# Reading a nanobody interface on GroES, one substitution at a time

## How the starting design sits

The target is GroES, the co-chaperonin that caps the GroEL folding chamber. The binder is a nanobody, a single antibody domain that reaches its target through three loops, CDR1, CDR2 and CDR3. Residues are numbered sequentially along each chain as shown.

Target, GroES: MNIKPLADRVLILPAPAEEKTIGGIIIPDTAKEKPLKGEVVAVGHGTKDEEMVLKVGDTVLYGKYAGTELEVEGTKYLIMRQSDVLAILG

Starting nanobody: QVQLQESGGGLVQAGGSLRLSCAVSGIGVNSAAMYWYRQAPGKQRELVAIILRFGHLIYADSAKGRFTISRDNTKNTVYLQMDNLKPEDTAVYYCNAYRAGVDYWGQGTQVTVSS

In silico complex, binder last:
């Protein structure tokens, strides 16, 4: 399966459910809109006004309601704009 | 300091198999996106396979169905199993670790496939 994001969009695979800590940092239970972790699996070419800085292999944080969910062959992905990604994890 | 060391290359007849290894120190193989690239003389370096941090696999079209990337977190090693080798697979194979905008490269291992 080959999904090619257009423009400044990226394809994100949400992290497995068992991945509870982010970069070794424990997320407090009191966080109301906990950021979600995922991996970038495909990137668009960018636009004139939005250079693509995300790369395949980046581990990222994104908001709970970011992006559009899509399912291909039983695997759920998210497609979102680069600007919807909150951070790249080290 | 992060170091990658490839091994397992060599001369093999067409139709044969090789398993490449990339021993990693300084980071865990499960903490980075791990890549195999190859470069034939006079050609640009090209992607062969990726194993992402959470286990997602990506293969170049030339590798699909013949090559398998895997990793062993206990040995901190990434593998490339290459089956049904063809003369066009002849190249130096490089291991790469990518994490947070930084690439770490091994020295490469030569694979030569004779007809």
């Amino acid at each position: 399966m080959n999904i090619k994001p257009l423009a400044d969009r990226v394809l994100i695979l949400p992290a497995p459910a068992e991945e509870k800590t982010i970069g070794g940092i424990i997320i407090p239970d009191t966080a109301k809109e906990k950021p979600l972790k995922g991996e970038v699996v495909a990137v668009g070419h960018g636009t004139k006004d939005e250079e693509m800085v995300l790369k395949v292999g980046d581990t990222v944080l994104y908001g709970k309601y970011a992006g559009t969910e899509l399912e291909v062959e039983g695997t759920k992905y998210l497609i979102m704009r680069q600007s919807d990604v909150l951070a790249i994890l080290g | 300091q992060v170091q990658l060391q490839e091994s397992g290359g060599g001369l093999v007849q067409a139709g044969g198999s090789l398993r490449l290894s990339c021993a990693v120190s300084g980071i865990g193989v499960n903490s980075a996106a791990m890549y195999w690239y190859r470069q034939a003389p006079g050609k640009q370096r090209e992607l062969v396979a990726i194993i992402l941090r959470f286990g997602h696999l990506i293969y170049a079209d030339s590798a699909k169905g013949r090559f398998t990337i895997s990793r062993d977190n206990t040995k901190n090693t990434v593998y490339l199993q290459m089956d049904n080798l063809k003369p066009e697979d002849t190249a130096v194979y490089y291991c790469n670790a990518y994490r947070a905008g930084v690439d770490y490269w091994g020295q490469g291992t030569q694979v030569t496939v004779s007809s």

Everything below, structures and outcomes alike, was computed by a structure prediction model rather than measured, and real binding may differ.

In the starting model, CDR2 did much of the work. The binder's Leu52 lay against Glu39 and Val41 on a target strand, and Phe54 rested on Ala15, Pro16 and Glu39. The backbones of Arg53 and Phe54 both hydrogen-bonded to Glu39, while His56 touched Val41 and Tyr77. From CDR3, Tyr98 covered Lys55, Gly57 and Asp58 and hydrogen-bonded to Asp58, with Arg99 and Ala100 against Gly90 at the target's C-terminal end. In CDR1, the side chain of Tyr35 hydrogen-bonded to the backbone of Val56.

Each variant below was built on the best design so far, and a substitution was carried forward only if the variant was predicted to beat it.

## Tyr98 beside Lys55, Gly57 and Asp58

The first variant changed Tyr98 to Phe in CDR3. The two side chains differ only by a hydroxyl group, and Tyr98 was the residue touching Lys55, Gly57 and Asp58, with a hydrogen bond to Asp58. Following this substitution, the binder was predicted to bind the target much less tightly, so Tyr98 stayed. The model gave no placement of Phe98 reliable enough to read contacts from. A likely reason is that Phe cannot make the hydrogen bond to Asp58.

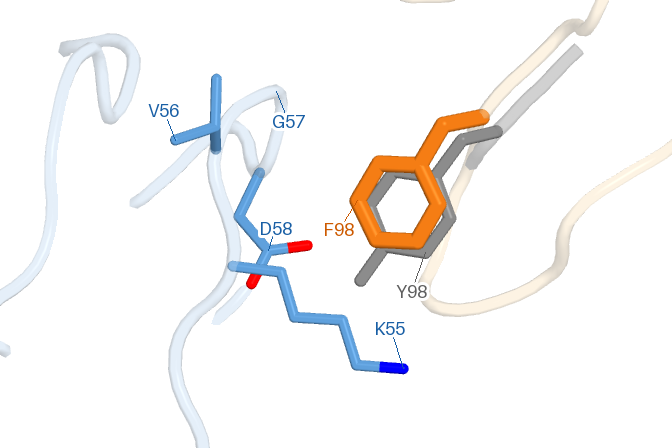
Close-up of Tyr98 to Phe, with the old side chain in gray, the new one in orange, and target residues Lys55, Val56, Gly57 and Asp58 in blue. Each close-up shows one of several predicted models, with close polar atoms joined by dashes; the text counts only contacts that most of the models share.

## Leu52 beside Glu39 and Val41

The next variant changed Leu52 to Gln, in CDR2. Leu52 had been lying against the target's Glu39 and Val41. With Gln there, binding to the target was probably compromised, according to the model, by a clear margin, and Leu52 was kept. The new side chain could not be placed with confidence. Gln is about as long as Leu but polar, which probably suits the greasy Val41 poorly.

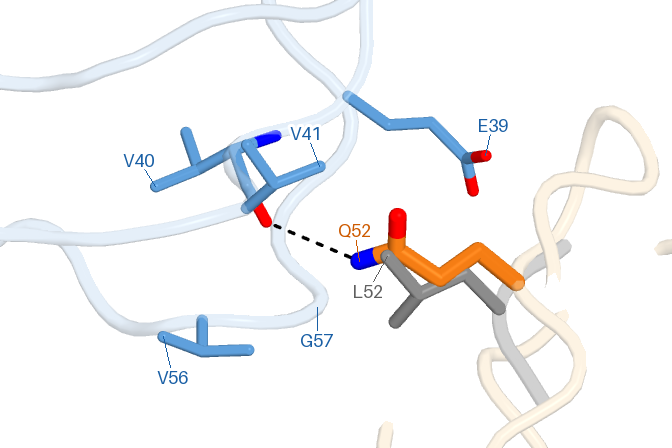
Close-up of Leu52 to Gln, with target residues Glu39, Val40, Val41, Val56 and Gly57.

Leu52 to Tyr came next, putting a large aromatic ring over the same contacts with Glu39 and Val41. Under this substitution, the predicted interface with the target became clearly weaker, and the best design so far was unchanged. Again the model offered no dependable position for the new residue. Tyr is much bulkier than Leu, so lack of room is a plausible cause.

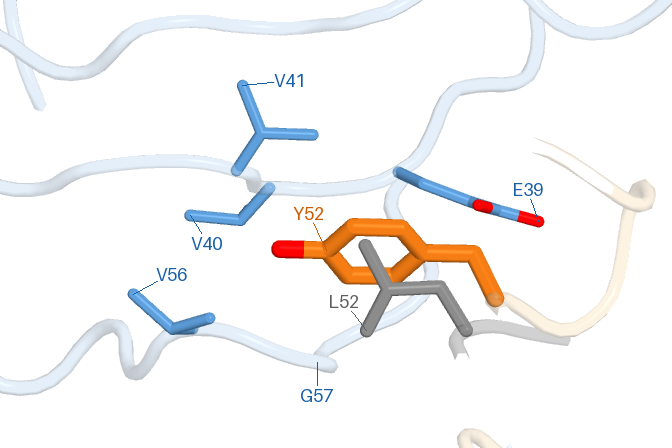
Close-up of Leu52 to Tyr, with target residues Glu39, Val40, Val41, Val56 and Gly57.

The same position was then changed from Leu52 to His, once more replacing the side chain that met Glu39 and Val41. For this variant, predicted binding to the target was far lower, and Leu52 stayed in place. No trustworthy contacts came with the model. His brings a polar ring where Leu had offered a purely greasy surface, and that is probably a poor trade next to Val41.

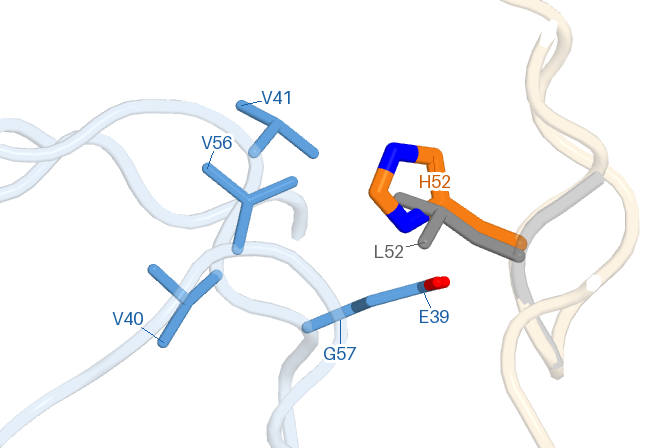
Close-up of Leu52 to His, with target residues Glu39, Val40, Val41, Val56 and Gly57.

## Arg99 at Gly90, and the Leu52–Phe54 pair

Attention moved to CDR3, where Arg99 was changed to Tyr. Arg99 had rested against the target's Gly90. The result for Arg99 to Tyr was a predicted affinity loss, plain in size, so Arg99 was retained. The model was not sure where Tyr99 went. Contact with a lone glycine says little about why Arg should be preferred, so this result is best left unexplained.

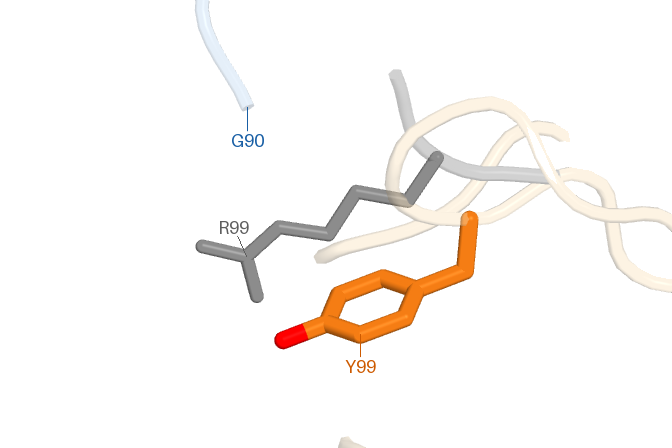
Close-up of Arg99 to Tyr, with target residue Gly90.

The following variant made two substitutions in CDR2: Leu52 to Trp and Phe54 to Leu. Leu52 touched Glu39 and Val41, while Phe54 covered Ala15, Pro16 and Glu39 and hydrogen-bonded to Glu39 through its backbone. Here's what the pair did to this binder: it lowered predicted affinity by a large amount, and neither change was kept. Neither new residue was placed confidently. The swap put extra bulk at 52 and removed an aromatic ring at 54; either could have hurt, and the pair cannot say which did.

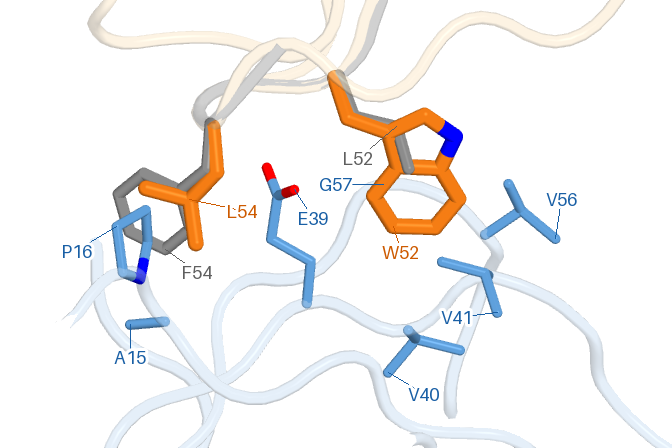
Close-up of Leu52 to Trp with Phe54 to Leu, the variant laid onto the earlier design's pose, with target residues Ala15, Pro16, Glu39, Val40, Val41, Val56 and Gly57.

## Position 98 again, with Tyr35 in CDR1

Tyr98 was next changed to Arg, replacing the ring over Lys55, Gly57 and Asp58 with a long, positively charged side chain. Following this substitution, the binder was predicted to bind the target about as tightly as the best design so far, which therefore stood. Arg98 formed a salt bridge with Asp58 but also sat close to Lys55, which carries the same charge. Elsewhere, Leu52 and His56 lost their contacts with Val41, His56 also left Tyr77, and the binder's Ile58 picked up Val41. The attraction to Asp58 was probably offset by repulsion from Lys55.

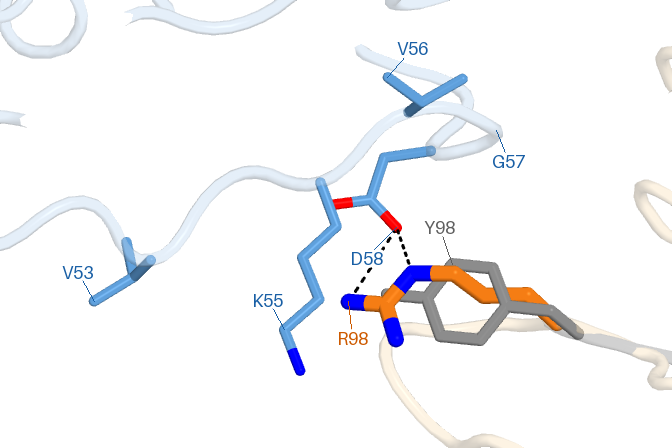
Close-up of Tyr98 to Arg, with target residues Val53, Lys55, Val56, Gly57 and Asp58.

Another double variant combined Tyr35 to Phe with Tyr98 to Trp. Tyr35 had hydrogen-bonded through its side chain to the backbone of Val56, and Tyr98 had its usual contacts with Lys55, Gly57 and Asp58. If both were made, binding would probably be compromised, the model suggested, and plainly so; both tyrosines remained. No reliable contacts were available for either new residue. Both substitutions remove a tyrosine hydroxyl that had been hydrogen-bonding, which may have contributed, but the two effects cannot be separated.

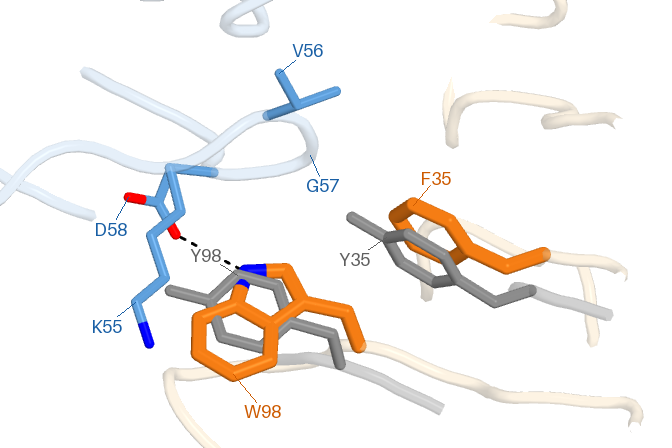
Close-up of Tyr98 to Trp with Tyr35 to Phe, with target residues Lys55, Val56, Gly57 and Asp58.

## Arg53 and Leu52 along the Glu39 strand

Arg53 in CDR2 was changed to Ile. The contact listed for Arg53 was a hydrogen bond from its backbone to the target's Glu39. Under this substitution, the predicted interface became neither stronger nor weaker, and Arg53 was kept. Ile53 made the same backbone hydrogen bond. Since that bond does not use the side chain, it could survive the change, which probably explains the tolerance.

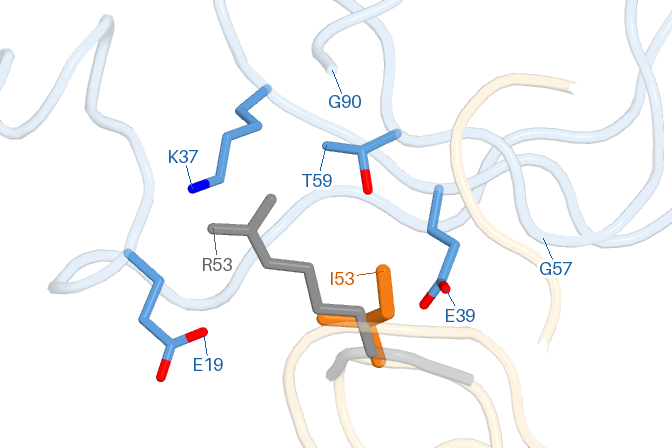
Close-up of Arg53 to Ile, with target residues Glu19, Lys37, Glu39, Gly57, Thr59 and Gly90.

Arg53 to Tyr tested an aromatic ring at the same spot, above the same backbone bond to Glu39. For this variant, predicted binding was far lower, and Arg53 stayed. Tyr53 had no dependable placement. A broad, rigid ring may fit less easily here than a flexible Arg or a compact Ile, though the contacts do not show this directly.

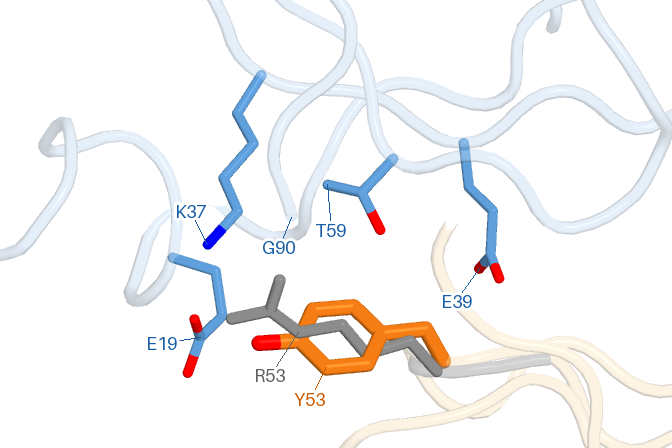
Close-up of Arg53 to Tyr, with target residues Glu19, Lys37, Glu39, Thr59 and Gly90.

Back at position 52, Leu was changed to Ile, a greasy side chain of the same size but a different shape. Leu52 had been touching Glu39 and Val41. Leu52 to Ile gave predicted affinity parity, so the best design so far did not change. Ile52 kept Glu39 but not Val41, while Ile58 gained Val41 and Phe54 gained Pro14. Those neighboring contacts probably made up for the one lost.

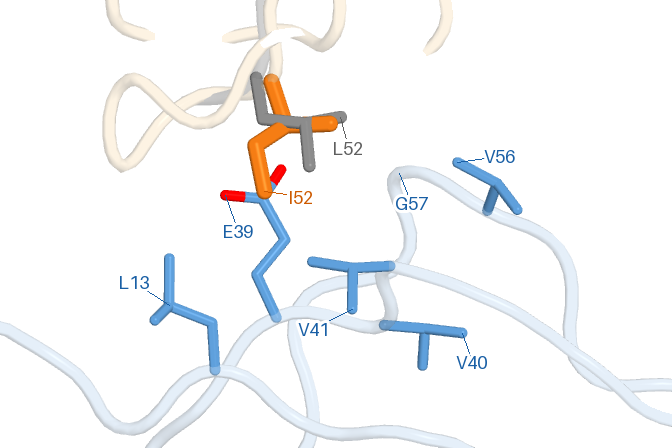
Close-up of Leu52 to Ile, with target residues Leu13, Glu39, Val40, Val41, Val56 and Gly57.

Leu52 to Gly went further, removing the side chain that met Glu39 and Val41 altogether. Here's what it did to this binder: it kept predicted affinity about unchanged, and Leu52 was retained. Gly52 had only a faint contact with Glu39. The leucine side chain was probably contributing little, and glycine adds neither bulk nor a polar side chain.

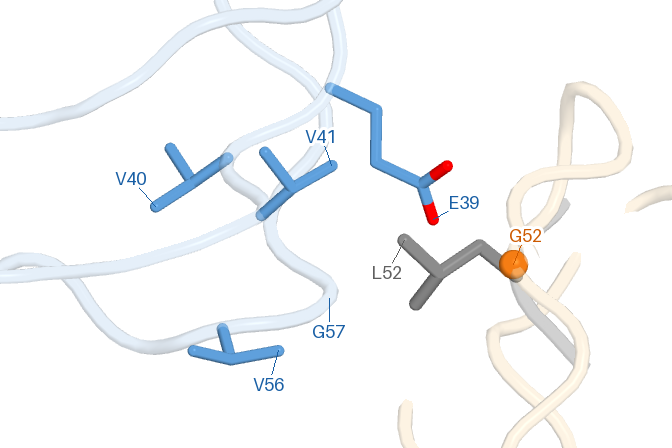
Close-up of Leu52 to Gly, with target residues Glu39, Val40, Val41, Val56 and Gly57.

## Tyr98 and Ala100 in CDR3

This double variant joined Tyr98 to Trp with Ala100 to Ile. Tyr98 covered Lys55, Gly57 and Asp58, and Ala100 sat against Gly90. Following these substitutions, the binder was predicted to bind much less tightly, and neither was carried forward. The model settled on no reliable position for either residue. Both changes add bulk, which may have been hard to accommodate, but the fault cannot be assigned to one of them.

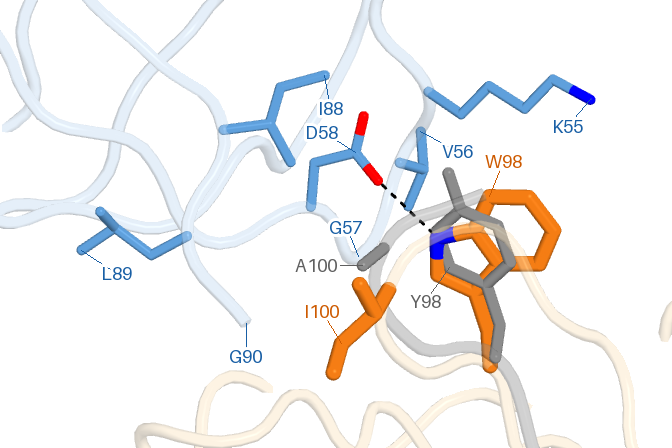
Close-up of Tyr98 to Trp with Ala100 to Ile, with target residues Lys55, Val56, Gly57, Asp58, Ile88, Leu89 and Gly90.

## Phe54 beside Ala15 and Pro16

In CDR2, Phe54 was changed to Trp. Phe54 lay on Ala15, Pro16 and Glu39, with a backbone hydrogen bond to Glu39. With Trp there, binding was probably improved, by a plain margin in the prediction, and Trp54 became part of the best design so far. It kept Ala15, Pro16 and Glu39 and added Glu19, Gly38 and Thr59, although the backbone bond was no longer seen. The larger aromatic surface probably accounts for the wider coverage.

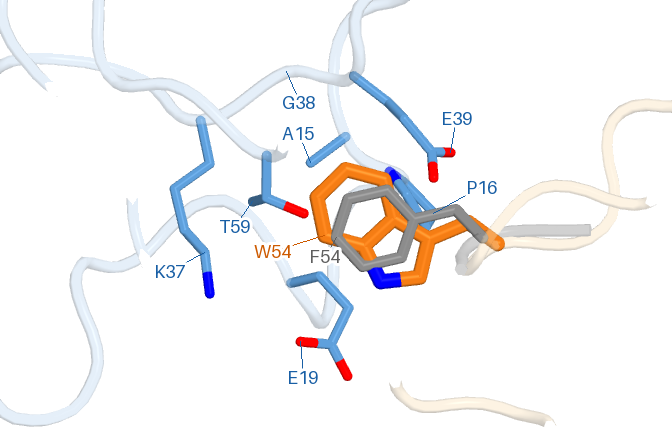
Close-up of Phe54 to Trp, with target residues Ala15, Pro16, Glu19, Lys37, Gly38, Glu39 and Thr59.

## Gly101, then Tyr35 with Tyr98

With Trp54 in place, Gly101 in CDR3 was changed to Gln. Gly101 had made only slight contact with Asp58. Under this substitution, the predicted interface became clearly stronger, and Gln101 was carried forward. Its side chain hydrogen-bonded to the backbone of Val53 and lay against Ile88. Glycine has no side chain to offer, so Gln probably helped by supplying both a polar group and extra surface.

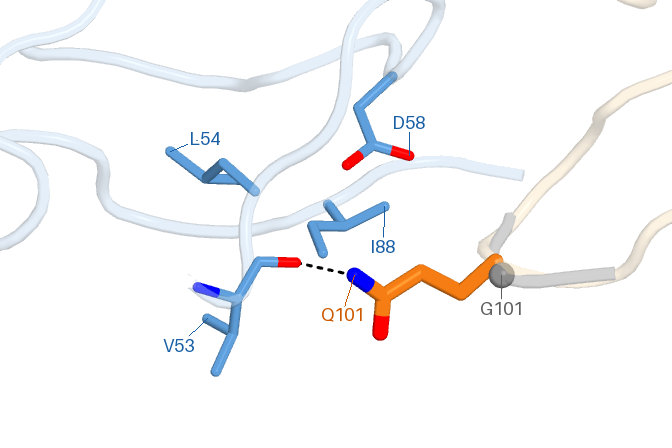
Close-up of Gly101 to Gln, with target residues Val53, Leu54, Asp58 and Ile88.

The next variant, carrying Trp54 and Gln101, changed Tyr35 to Phe and Tyr98 to Phe together. Tyr35 hydrogen-bonded to the backbone of Val56; Tyr98 touched Lys55, Val56, Gly57 and Asp58 and hydrogen-bonded to Asp58. For this pair, predicted binding was higher, by a plain margin, and both were kept. Phe35 had only marginal contact with Val56, while Phe98 still covered Lys55, Gly57 and Asp58. The contacts do not explain a gain that came with two lost hydrogen bonds. Tyr98 to Phe alone had fared badly, but in a binder without Trp54, Gln101 or Phe35, so the surroundings may matter.

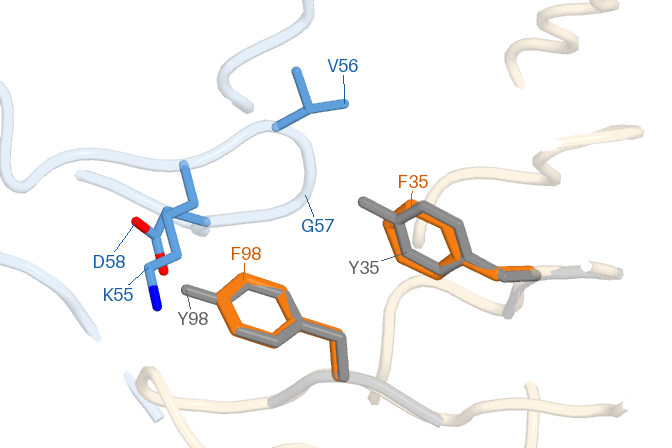
Close-up of Tyr98 to Phe with Tyr35 to Phe, with target residues Lys55, Val56, Gly57 and Asp58.

## The finished complex

That last variant was the best overall, predicted to bind far better than the starting design, with a moderately confident interface. It carries Phe35, Trp54, Phe98 and Gln101.

Final nanobody: QVQLQESGGGLVQAGGSLRLSCAVSGIGVNSAAMFWYRQAPGKQRELVAIILRWGHLIYADSAKGRFTISRDNTKNTVYLQMDNLKPEDTAVYYCNAFRAQVDYWGQGTQVTVSS

In its model, Trp54 also reached Lys37, and Gln101 also hydrogen-bonded to Asp58. Arg53 kept its backbone bond to Glu39 and added hydrogen bonds to Thr59 and to the backbone of Gly90.

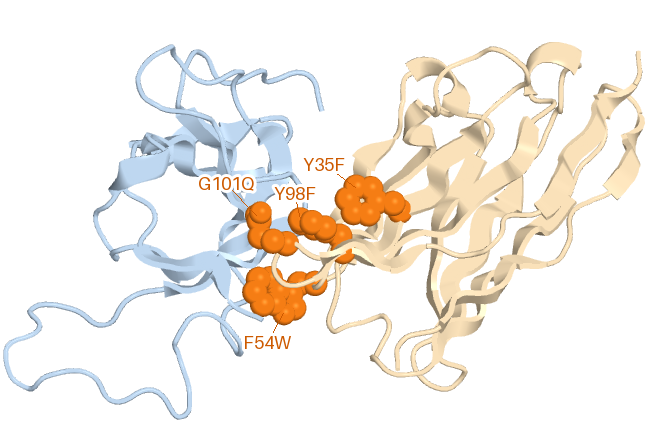
The whole final complex, with the target in pale blue, the binder in pale orange, and the side chains that differ from the start as orange spheres.

## What this target wants from a binder

The predictions favor a broad aromatic side chain at position 54, where Trp spread over Ala15, Pro16 and the neighboring strand residues. They also favor Gln at 101, able to hydrogen-bond to Val53's backbone while covering Ile88.

Position 98 depends on context. It sits over Lys55, Gly57 and Asp58, where Tyr served the starting design and Phe worked only alongside Phe35, Trp54 and Gln101. Arg broke even, and Trp appeared only in losing pairs. Phe35 was never tried alone, so its own value is unknown.

At 52, beside Glu39 and Val41, the predictions favor something compact and nonpolar: Leu, Ile and even Gly were equivalent, while Gln, His and Tyr cost affinity. At 53, Arg and Ile were equal in the starting design and Tyr was much worse. Arg is the safer choice now that its modelled contacts have grown, though Ile was not retested. Near Gly90, Arg99 was preferred to Tyr, and Ala100 is best left small until a larger residue is tested there by itself.